Researcher: A phenylalanine on one of the target's loops lies against a helix of our 84-residue minibinder. The target is a papain-like cysteine peptidase from Megamimivirinae.

Target sequence: MKNIVSLGIGCGVAIYLEKLEMRQEAYPFDYIWCQNLKNLNHILSDDFKIFLDKSYYIKINQDDPNRIHHKYYNNLEDNFNALFAHHNIFDEKVYKSFERRIERFYGLKNKNNIFITFIIDYDNNSNSIINEYYNTVSIMKNKGFNDSQFILVIISKGDKSFLKLIEENNMHKIYVFTYKNTYGCGLFEGEDDEIISDFFKKLL

Starting binder: FEAEAESIMDEVMADDSIPEDEAFNRVADLFLSRNFGGNGSYFGFGDDDDDNRSGRISIEEAEDYLRDLRPLFEEYLERRRRRR

Predicted complex (target, then binder):
């Protein structure tokens, strides 16, 4: 069975892999919030070095124990958008789990995997997203993931629900997904849920 | 439920630059995180083969909560518009 792994930037890929019973292992980008592709690319480029550096961790929102900011990757004036949006990374068991997730992630080198990235296009700036994603794929291939496939899904809200392939070559695919309705928290409603669920099922 | 949800809505809507769809997403995430998050994701899926589950709801349970939360948020927005 081909392994399908979240490559961020938020929770949506892991949520759907879990919802569809397609998630067997935890990987480091599951249920974290990279916020943008530049952060994702930096995390990959330095092999999670400062990602795991506890001196960068800071608690800003005192009401949510599982919302921990990172001094390098986050705007500290934004108390919501924390890299560790769903994990109390100060808990040693949680930190050790991320160390194992990262080790497991690098264990996928030289294997045929599918890495999926979801990104919401708030600013109608898909060319900027696509250009930065080329850097993501380049970084991954240089790190030994050159036998894997890479899929980007650019997500935006619109009047119609659809998923359309806009770019394909032997290295990656790029889709546009337009949704009408969401439950929030990475969960789509009705027709949108069906479309994105079918997308995942067709990858098997 | 309603009083806690409204307190979170007050917190999120204090920043008036956030689009309404993103505002609801933040309300939903904060609500689930504060009530069901434990030391990890509120969905609580086995994050590791030796990990203790910390989350306390299924995806189906989360959908149920979010379905109930939406009309409260819409009522909140309507009341806020009247005050303006």
């Amino acid at each position: 069975m081909k392994n399908i792994v979240s490559l961020g930037i938020g929770c949506g890929v892991a949520i759907y892999l879990e919802k569809l019973e397609m998630r067997q292992e935890a990987y480091p980008f599951d249920y974290i919030w990279c916020q943008n592709l530049k952060n994702l690319n930096h995390i990959l480029s330095d092999d999670f070095k400062i990602f795991l550096d506890k001196s960068y961790y800071i608690k800003i929102n005192q009401d949510d124990p599982n919302r921990i900011h990172h001094k390098y990757y986050n705007n500290l004036e934004d108390n919501f958008n924390a890299l560790f949006a769903h994990h109390n990374i100060f808990d040693e068991k949680v930190y050790k789990s991320f160390e194992r997730r990262i080790e497991r992630f690098y264990g996928l080198k030289n294997k045929n995997n599918i890495f999926i990235t979801f990104i919401i296009d708030y600013d109608n700036n898909s060319n900027s997203i696509i250009n930065e994603y080329y850097n993501t794929v380049s970084i991954m291939k240089n790190k030994g993931f050159n036998d894997s496939q890479f899929i980007l899904v650019i997500i935006s809200k619109g009047d119609k629900s659809f998923l359309k392939l806009i770019e394909e070559n032997n290295m990656h695919k790029i889709y546009v997904f337009t949704y009408k309705n969401t439950y929030g928290c990475g969960l789509f409603e009705g027709e949108d849920d069906e479309i994105i669920s079918d997308f995942f099922k067709k990858l098997l | 439920f309603e009083a806690e949800a409204e307190s979170i809505m007050d917190e999120v809507m204090a920043d008036d630059s956030i689009p309404e769809d993103e505002a609801f997403n933040r309300v939903a995430d904060l609500f689930l995180s504060r009530n069901f998050g434990g030391n990890g994701s509120y969905f609580g899926f086995g994050d590791d083969d030796d990990d203790n589950r910390s989350g306390r709801i299924s995806i189906e349970e989360a959908e149920d909560y979010l379905r109930d939360l939406r009309p409260l948020f819409e009522e909140y927005l309507e009341r806020r518009r009247r005050r303006r």

Modeller: All structures and shifts in binding here are computed, not measured. Each variant is compared with the reference, the best binder so far.

Researcher: Is R56K likely to make the binder stickier?

Modeller: No, predicted binding is about unchanged. Neither arginine nor lysine at this loop position holds on to the target, and the charge is preserved. Some contacts shift elsewhere, but the starting design remains the reference.

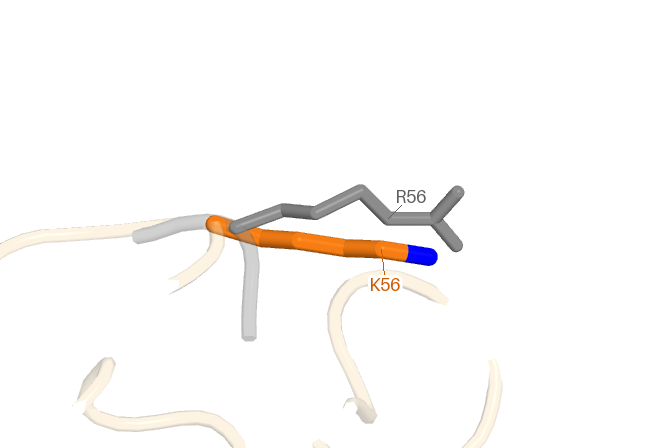
R56K, with the old side chain gray and the new one orange; target residues, blue in other close-ups, are too distant to appear. The close-ups each come from a single predicted structure, whose polar contacts are dashed; only those that persist from model to model count as bonds in the text.

Researcher: Does N39S favour or disfavour complex formation?

Modeller: Neither, by prediction. In the binder's loop, Asn39 hydrogen-bonds to target Asp91 and rests on Val94. Serine trades those for a backbone hydrogen bond with target Asn88, apparently an even exchange. Asn39 stays.

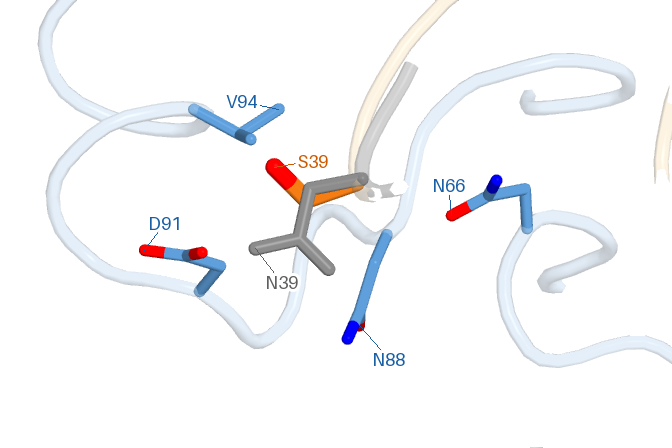
N39S beside target Asn66, Asn88, Asp91 and Val94.

Researcher: Does S33R bind worse than the reference?

Modeller: No, they are modelled as comparable. Ser33, in the binder's second helix, hydrogen-bonds to target Asp64. Arginine lies against that residue and bonds to the backbone of target Asn66 and Ala85, but repulsion from target Arg67 may cancel any gain. It is not kept.

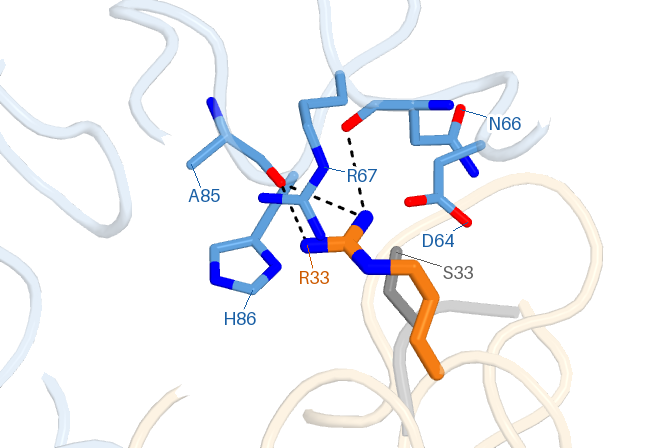
S33R among target Asp64, Asn66, Arg67, Ala85 and His86.

Researcher: How would you rate D29V?

Modeller: Neutral, the predictions suggest. Binder Asp29, on the second helix, forms a salt bridge with target Arg67 and touches Phe80. Valine gives up the bridge but meets both target Phe80 and Cys185, so nonpolar contact may compensate. Asp29 stays.

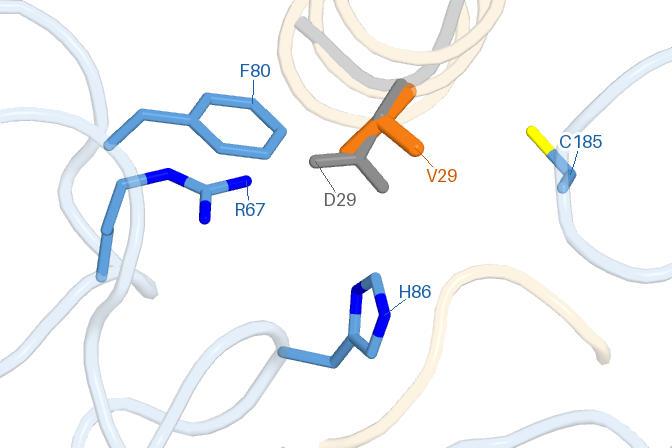
D29V with target Arg67, Phe80, His86 and Cys185.

Researcher: Should S41P make the binder stickier?

Modeller: Yes, it is predicted to. Binder Ser41, in the loop, touches target Tyr31 and shares a backbone hydrogen bond with His86. Proline loses that bond but fits its ring against target Tyr31, His86 and His87. Broader packing and a stiffer loop plausibly explain the gain. This becomes the reference.

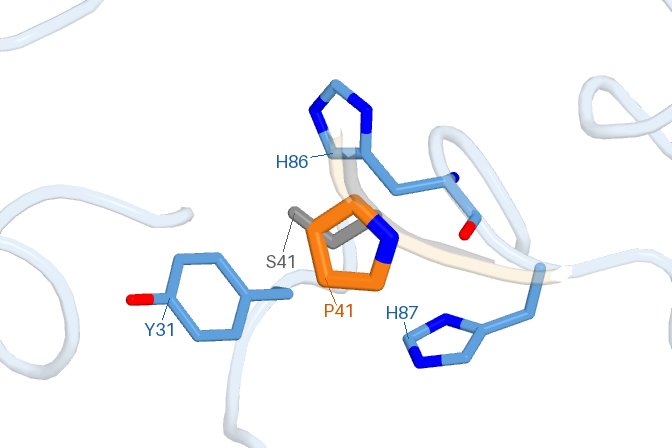
S41P beside target Tyr31, His86 and His87.

Researcher: Is complex formation favoured or disfavoured by R34P?

Modeller: Disfavoured, in the model. Binder Arg34, in the second helix, leans on target Asp64, whereas proline finds no lasting partner. Binder Pro41 also loses target His86 and His87. Proline lacks the amide hydrogen a helix uses, so it may distort this one and displace the following loop. Arg34 stays.

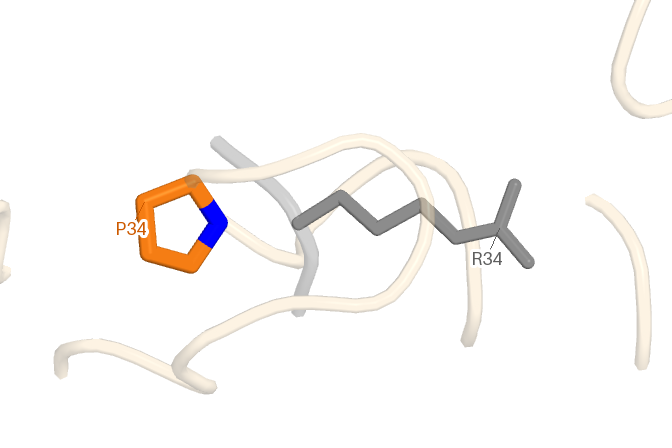
R34P, with the old binder laid onto the new pose and no target residue near enough to draw.

Researcher: Is F24A+R26Y+R70H worse at binding than the reference?

Modeller: Yes, it is predicted to be far worse. On the binder's second helix, Ala24 loses a faint contact with target Tyr183, while Tyr26 keeps arginine's contact with target Phe80 and adds a hydrogen bond to Asn81. On its third helix, His70 only grazes the target, as Arg70 does. The salt bridge from binder Asp21 to target Lys157 disappears, as does binder Asp29's packing against target Phe80. No single change can be blamed, and none is kept.

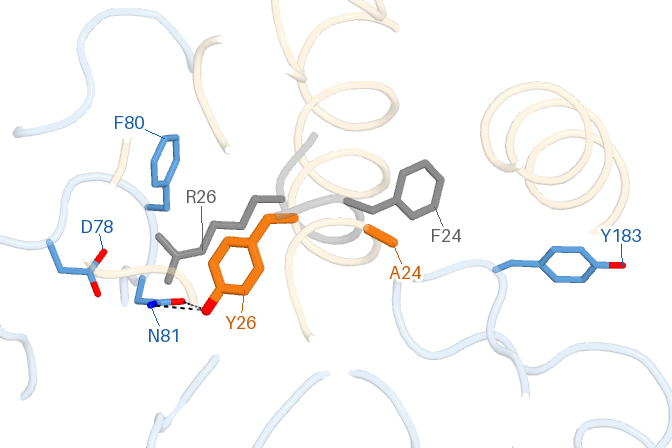
R26Y and F24A with target Asp78, Phe80, Asn81 and Tyr183.

Researcher: What is your rating of E4L+L30R+S33N?

Modeller: Its expected effect is neutral. Position 4, in the binder's first helix, has no stable contact either way. Binder Arg30 keeps leucine's contact with target Phe80 and bonds to Asn79, but approaches the target's positive Arg67. Binder Asn33 replaces a glancing contact with hydrogen bonds to target Asp64 and the Ala85 backbone. Gains and costs may cancel, and the reference stands.

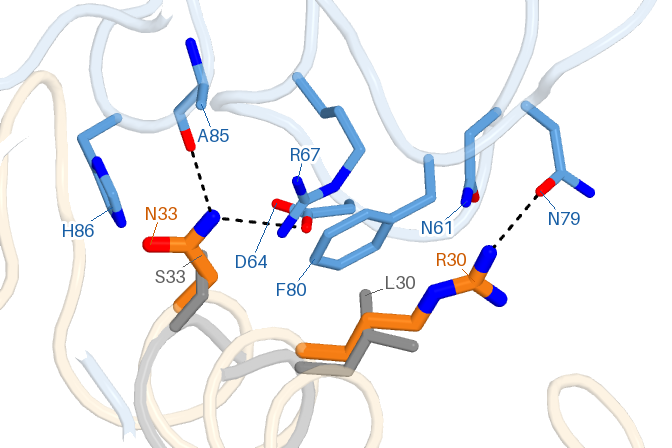
L30R and S33N near target Asp64, Arg67, Asn79, Phe80 and Ala85.

Researcher: Would D47L make the binder grip more tightly?

Modeller: No, computed binding is about the same. The binder's loop residue Asp47 hydrogen-bonds to target Ser97 and pairs with Arg100 and Arg104. Leucine settles against target Val94 instead. Salt bridges exposed to water often contribute little, which may apply here. Asp47 stays.

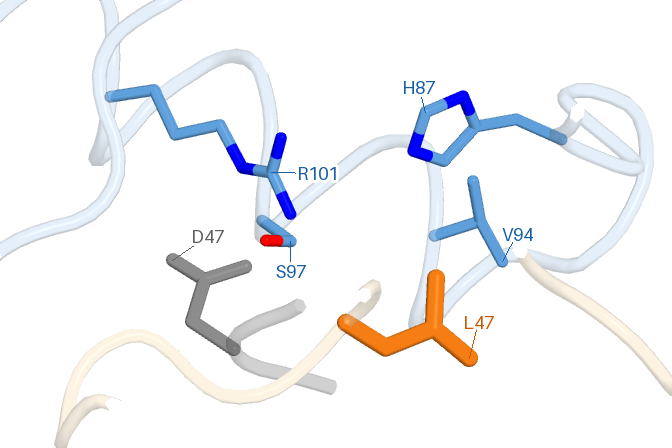
D47L, with the old binder laid onto the new pose, near target His87, Val94, Ser97 and Arg101.

Researcher: Does I59W help or hinder complex formation?

Modeller: Neither, as modelled. Ile59, on the binder's third helix, touches target Glu18, Lys19 and Leu187, while tryptophan keeps only Lys19. The contacts don't explain why that loss is tolerated. Ile59 stays.

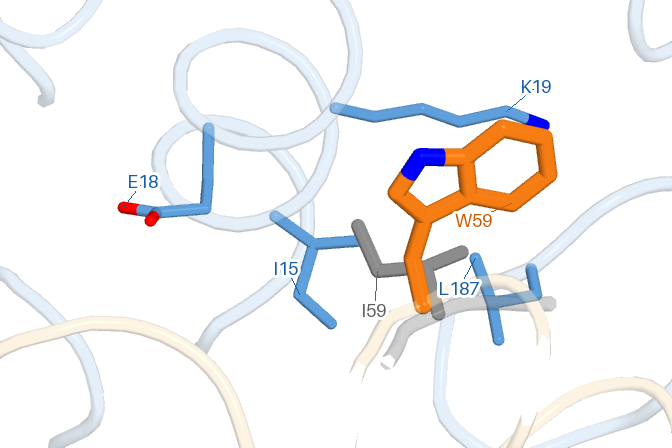
I59W beside target Ile15, Glu18, Lys19 and Leu187.

Researcher: Is G38Y+A62M+R67Y a weaker binder than the reference?

Modeller: Yes, weaker by prediction. In the binder's loop, Tyr38 loses glycine's backbone hydrogen bond to target Asn66. On its third helix, Met62 fits against target Cys185 and Leu187, where alanine only brushes Leu187, and Tyr67 exchanges a hydrogen bond to target Tyr183 for packing. The lost bonds may outweigh the added packing, though the changes aren't separated. All are dropped.

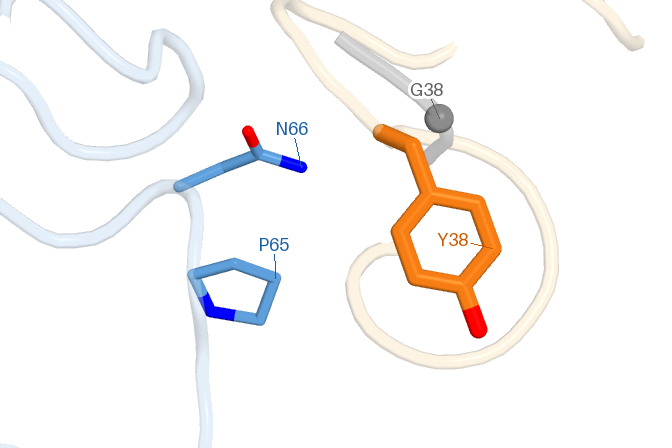
G38Y next to target Pro65 and Asn66.

Researcher: How do you rate E22Q+S33P+R67H?

Modeller: Very harmful, the predictions say. On the binder's second helix, Gln22 loses faint contacts with target Phe80 and Tyr122, and Pro33 skims target Asp64 and His86 rather than Arg67. Binder His67 loses the hydrogen bond to target Tyr183. Binder Asp21 and Asp29 also lose their salt bridges, and Asn25 its hydrogen bond. Proline may disturb the helix, but its share is unknown. The reference stands.

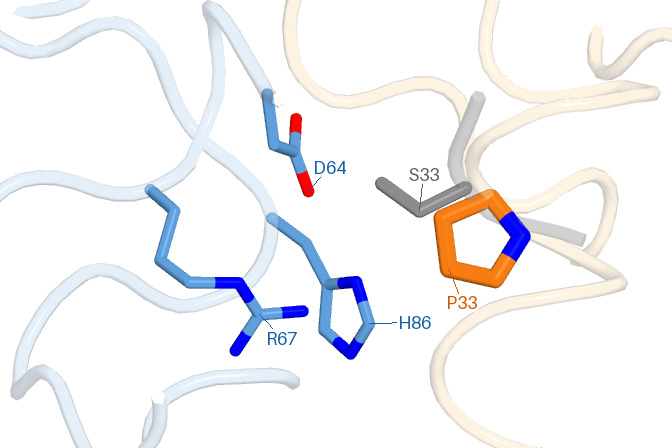
S33P with target Asp64, Arg67 and His86.

Researcher: Is S33N alone likely to make the binder stickier?

Modeller: Yes, tighter binding is expected. Where the reference's Ser33 only brushes target Arg67, asparagine hydrogen-bonds to target Asn66, His86 and the Ala85 backbone. Its neutral amide both donates and accepts bonds, which seems to suit this polar spot without arginine's repulsion. That suggests E4L or, more plausibly, L30R masks the benefit in the earlier combination. This becomes the reference, carrying S41P+S33N.

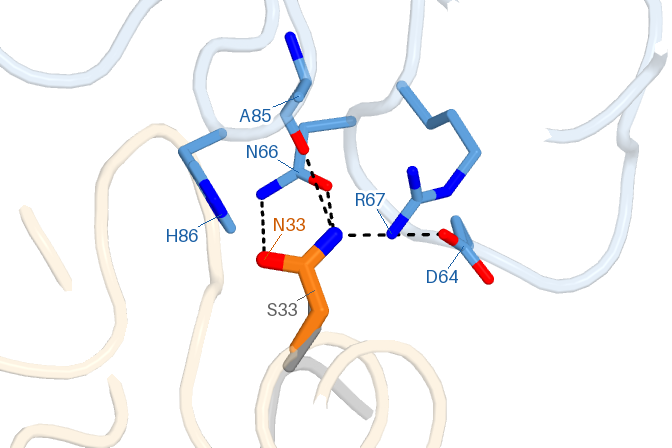
S33N among target Asp64, Asn66, Arg67, Ala85 and His86.

Researcher: Does N25F favour or disfavour the complex?

Modeller: It is predicted to disfavour it. Asn25, on the binder's second helix, hydrogen-bonds to the backbone of target Cys185. Phenylalanine rests on target Phe80 and Cys185 but cannot supply that bond, which probably matters more. Binder Arg34 also loses its salt bridge to target Asp64. Asn25 stays.

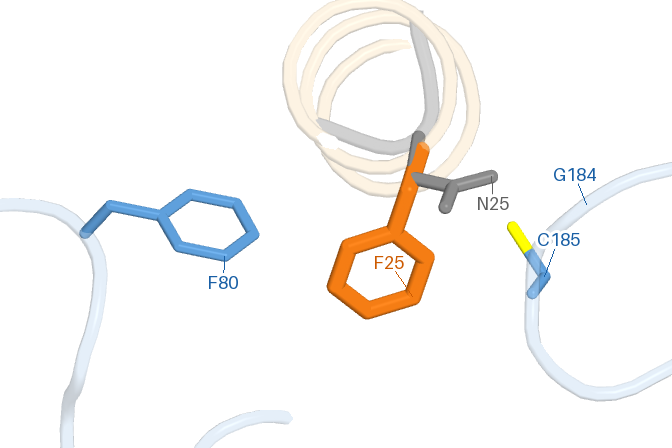
N25F beside target Phe80, Gly184 and Cys185.

Researcher: Does E20D+F24W+D51P bind worse than the reference?

Modeller: No, it is computed to bind better. Position 20, on the binder's second helix, has no lasting contact before or after. Binder Trp24 turns a faint touch on target Tyr183 into packing and a hydrogen bond to its backbone, which an indole can donate and a phenyl ring cannot. In the binder's loop, Pro51 meets target Lys93, whereas aspartate has no stable partner. Either new contact could contribute, but no change is isolated. All three are kept.

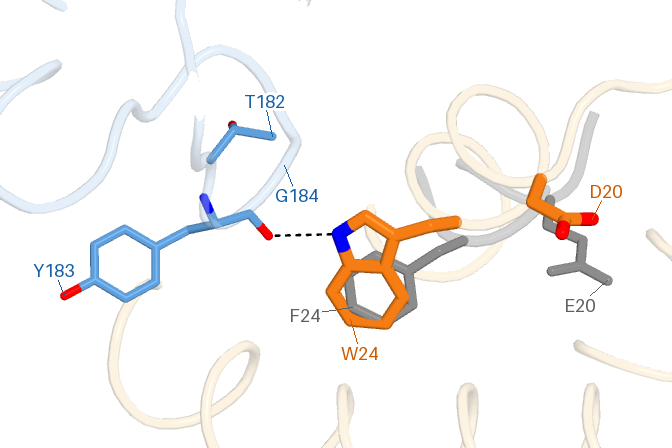
F24W and E20D with target Thr182, Tyr183 and Gly184.

Researcher: Which design is best overall?

Modeller: The one carrying E20D+F24W+S33N+S41P+D51P. It is predicted to bind far better than the start, with a confidently modelled interface.

Its sequence: FEAEAESIMDEVMADDSIPDDEAWNRVADLFLNRNFGGNGPYFGFGDDDDPNRSGRISIEEAEDYLRDLRPLFEEYLERRRRRR

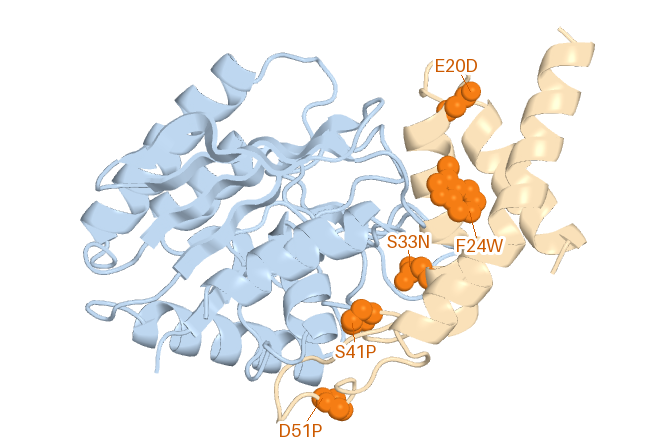
The whole final complex, with the target pale blue, the binder pale orange and side chains that differ from the start as orange spheres.

Researcher: What does this target want from a binder?

Modeller: The predictions favour well-placed hydrogen bonds alongside packing. On the binder's second helix, that means Asn25 for the target's Cys185 backbone and Asn33 for target Asp64, Asn66 and His86. Binder Trp24 probably helps at target Tyr183, though its support comes from a combination. Binder Arg26, Asp29 and Leu30 cover target Phe80, while the acidic Asp21 and Asp29 pair with target Lys157 and Arg67.

In the binder's loop, they favour Pro41 against target Tyr31, His86 and His87. Binder Phe43 and Phe45 add packing, and aspartates face the target's arginines around Arg100, though Asp47 appears replaceable. On the third helix, binder Glu63, Leu66 and Arg67 meet target Tyr183.

They argue against proline at binder position 34 and phenylalanine at 25 and, less directly, against combinations that cost the polar bonds of binder Asp21, Gly38 or Arg67. Extra bulk alone brings no predicted gain.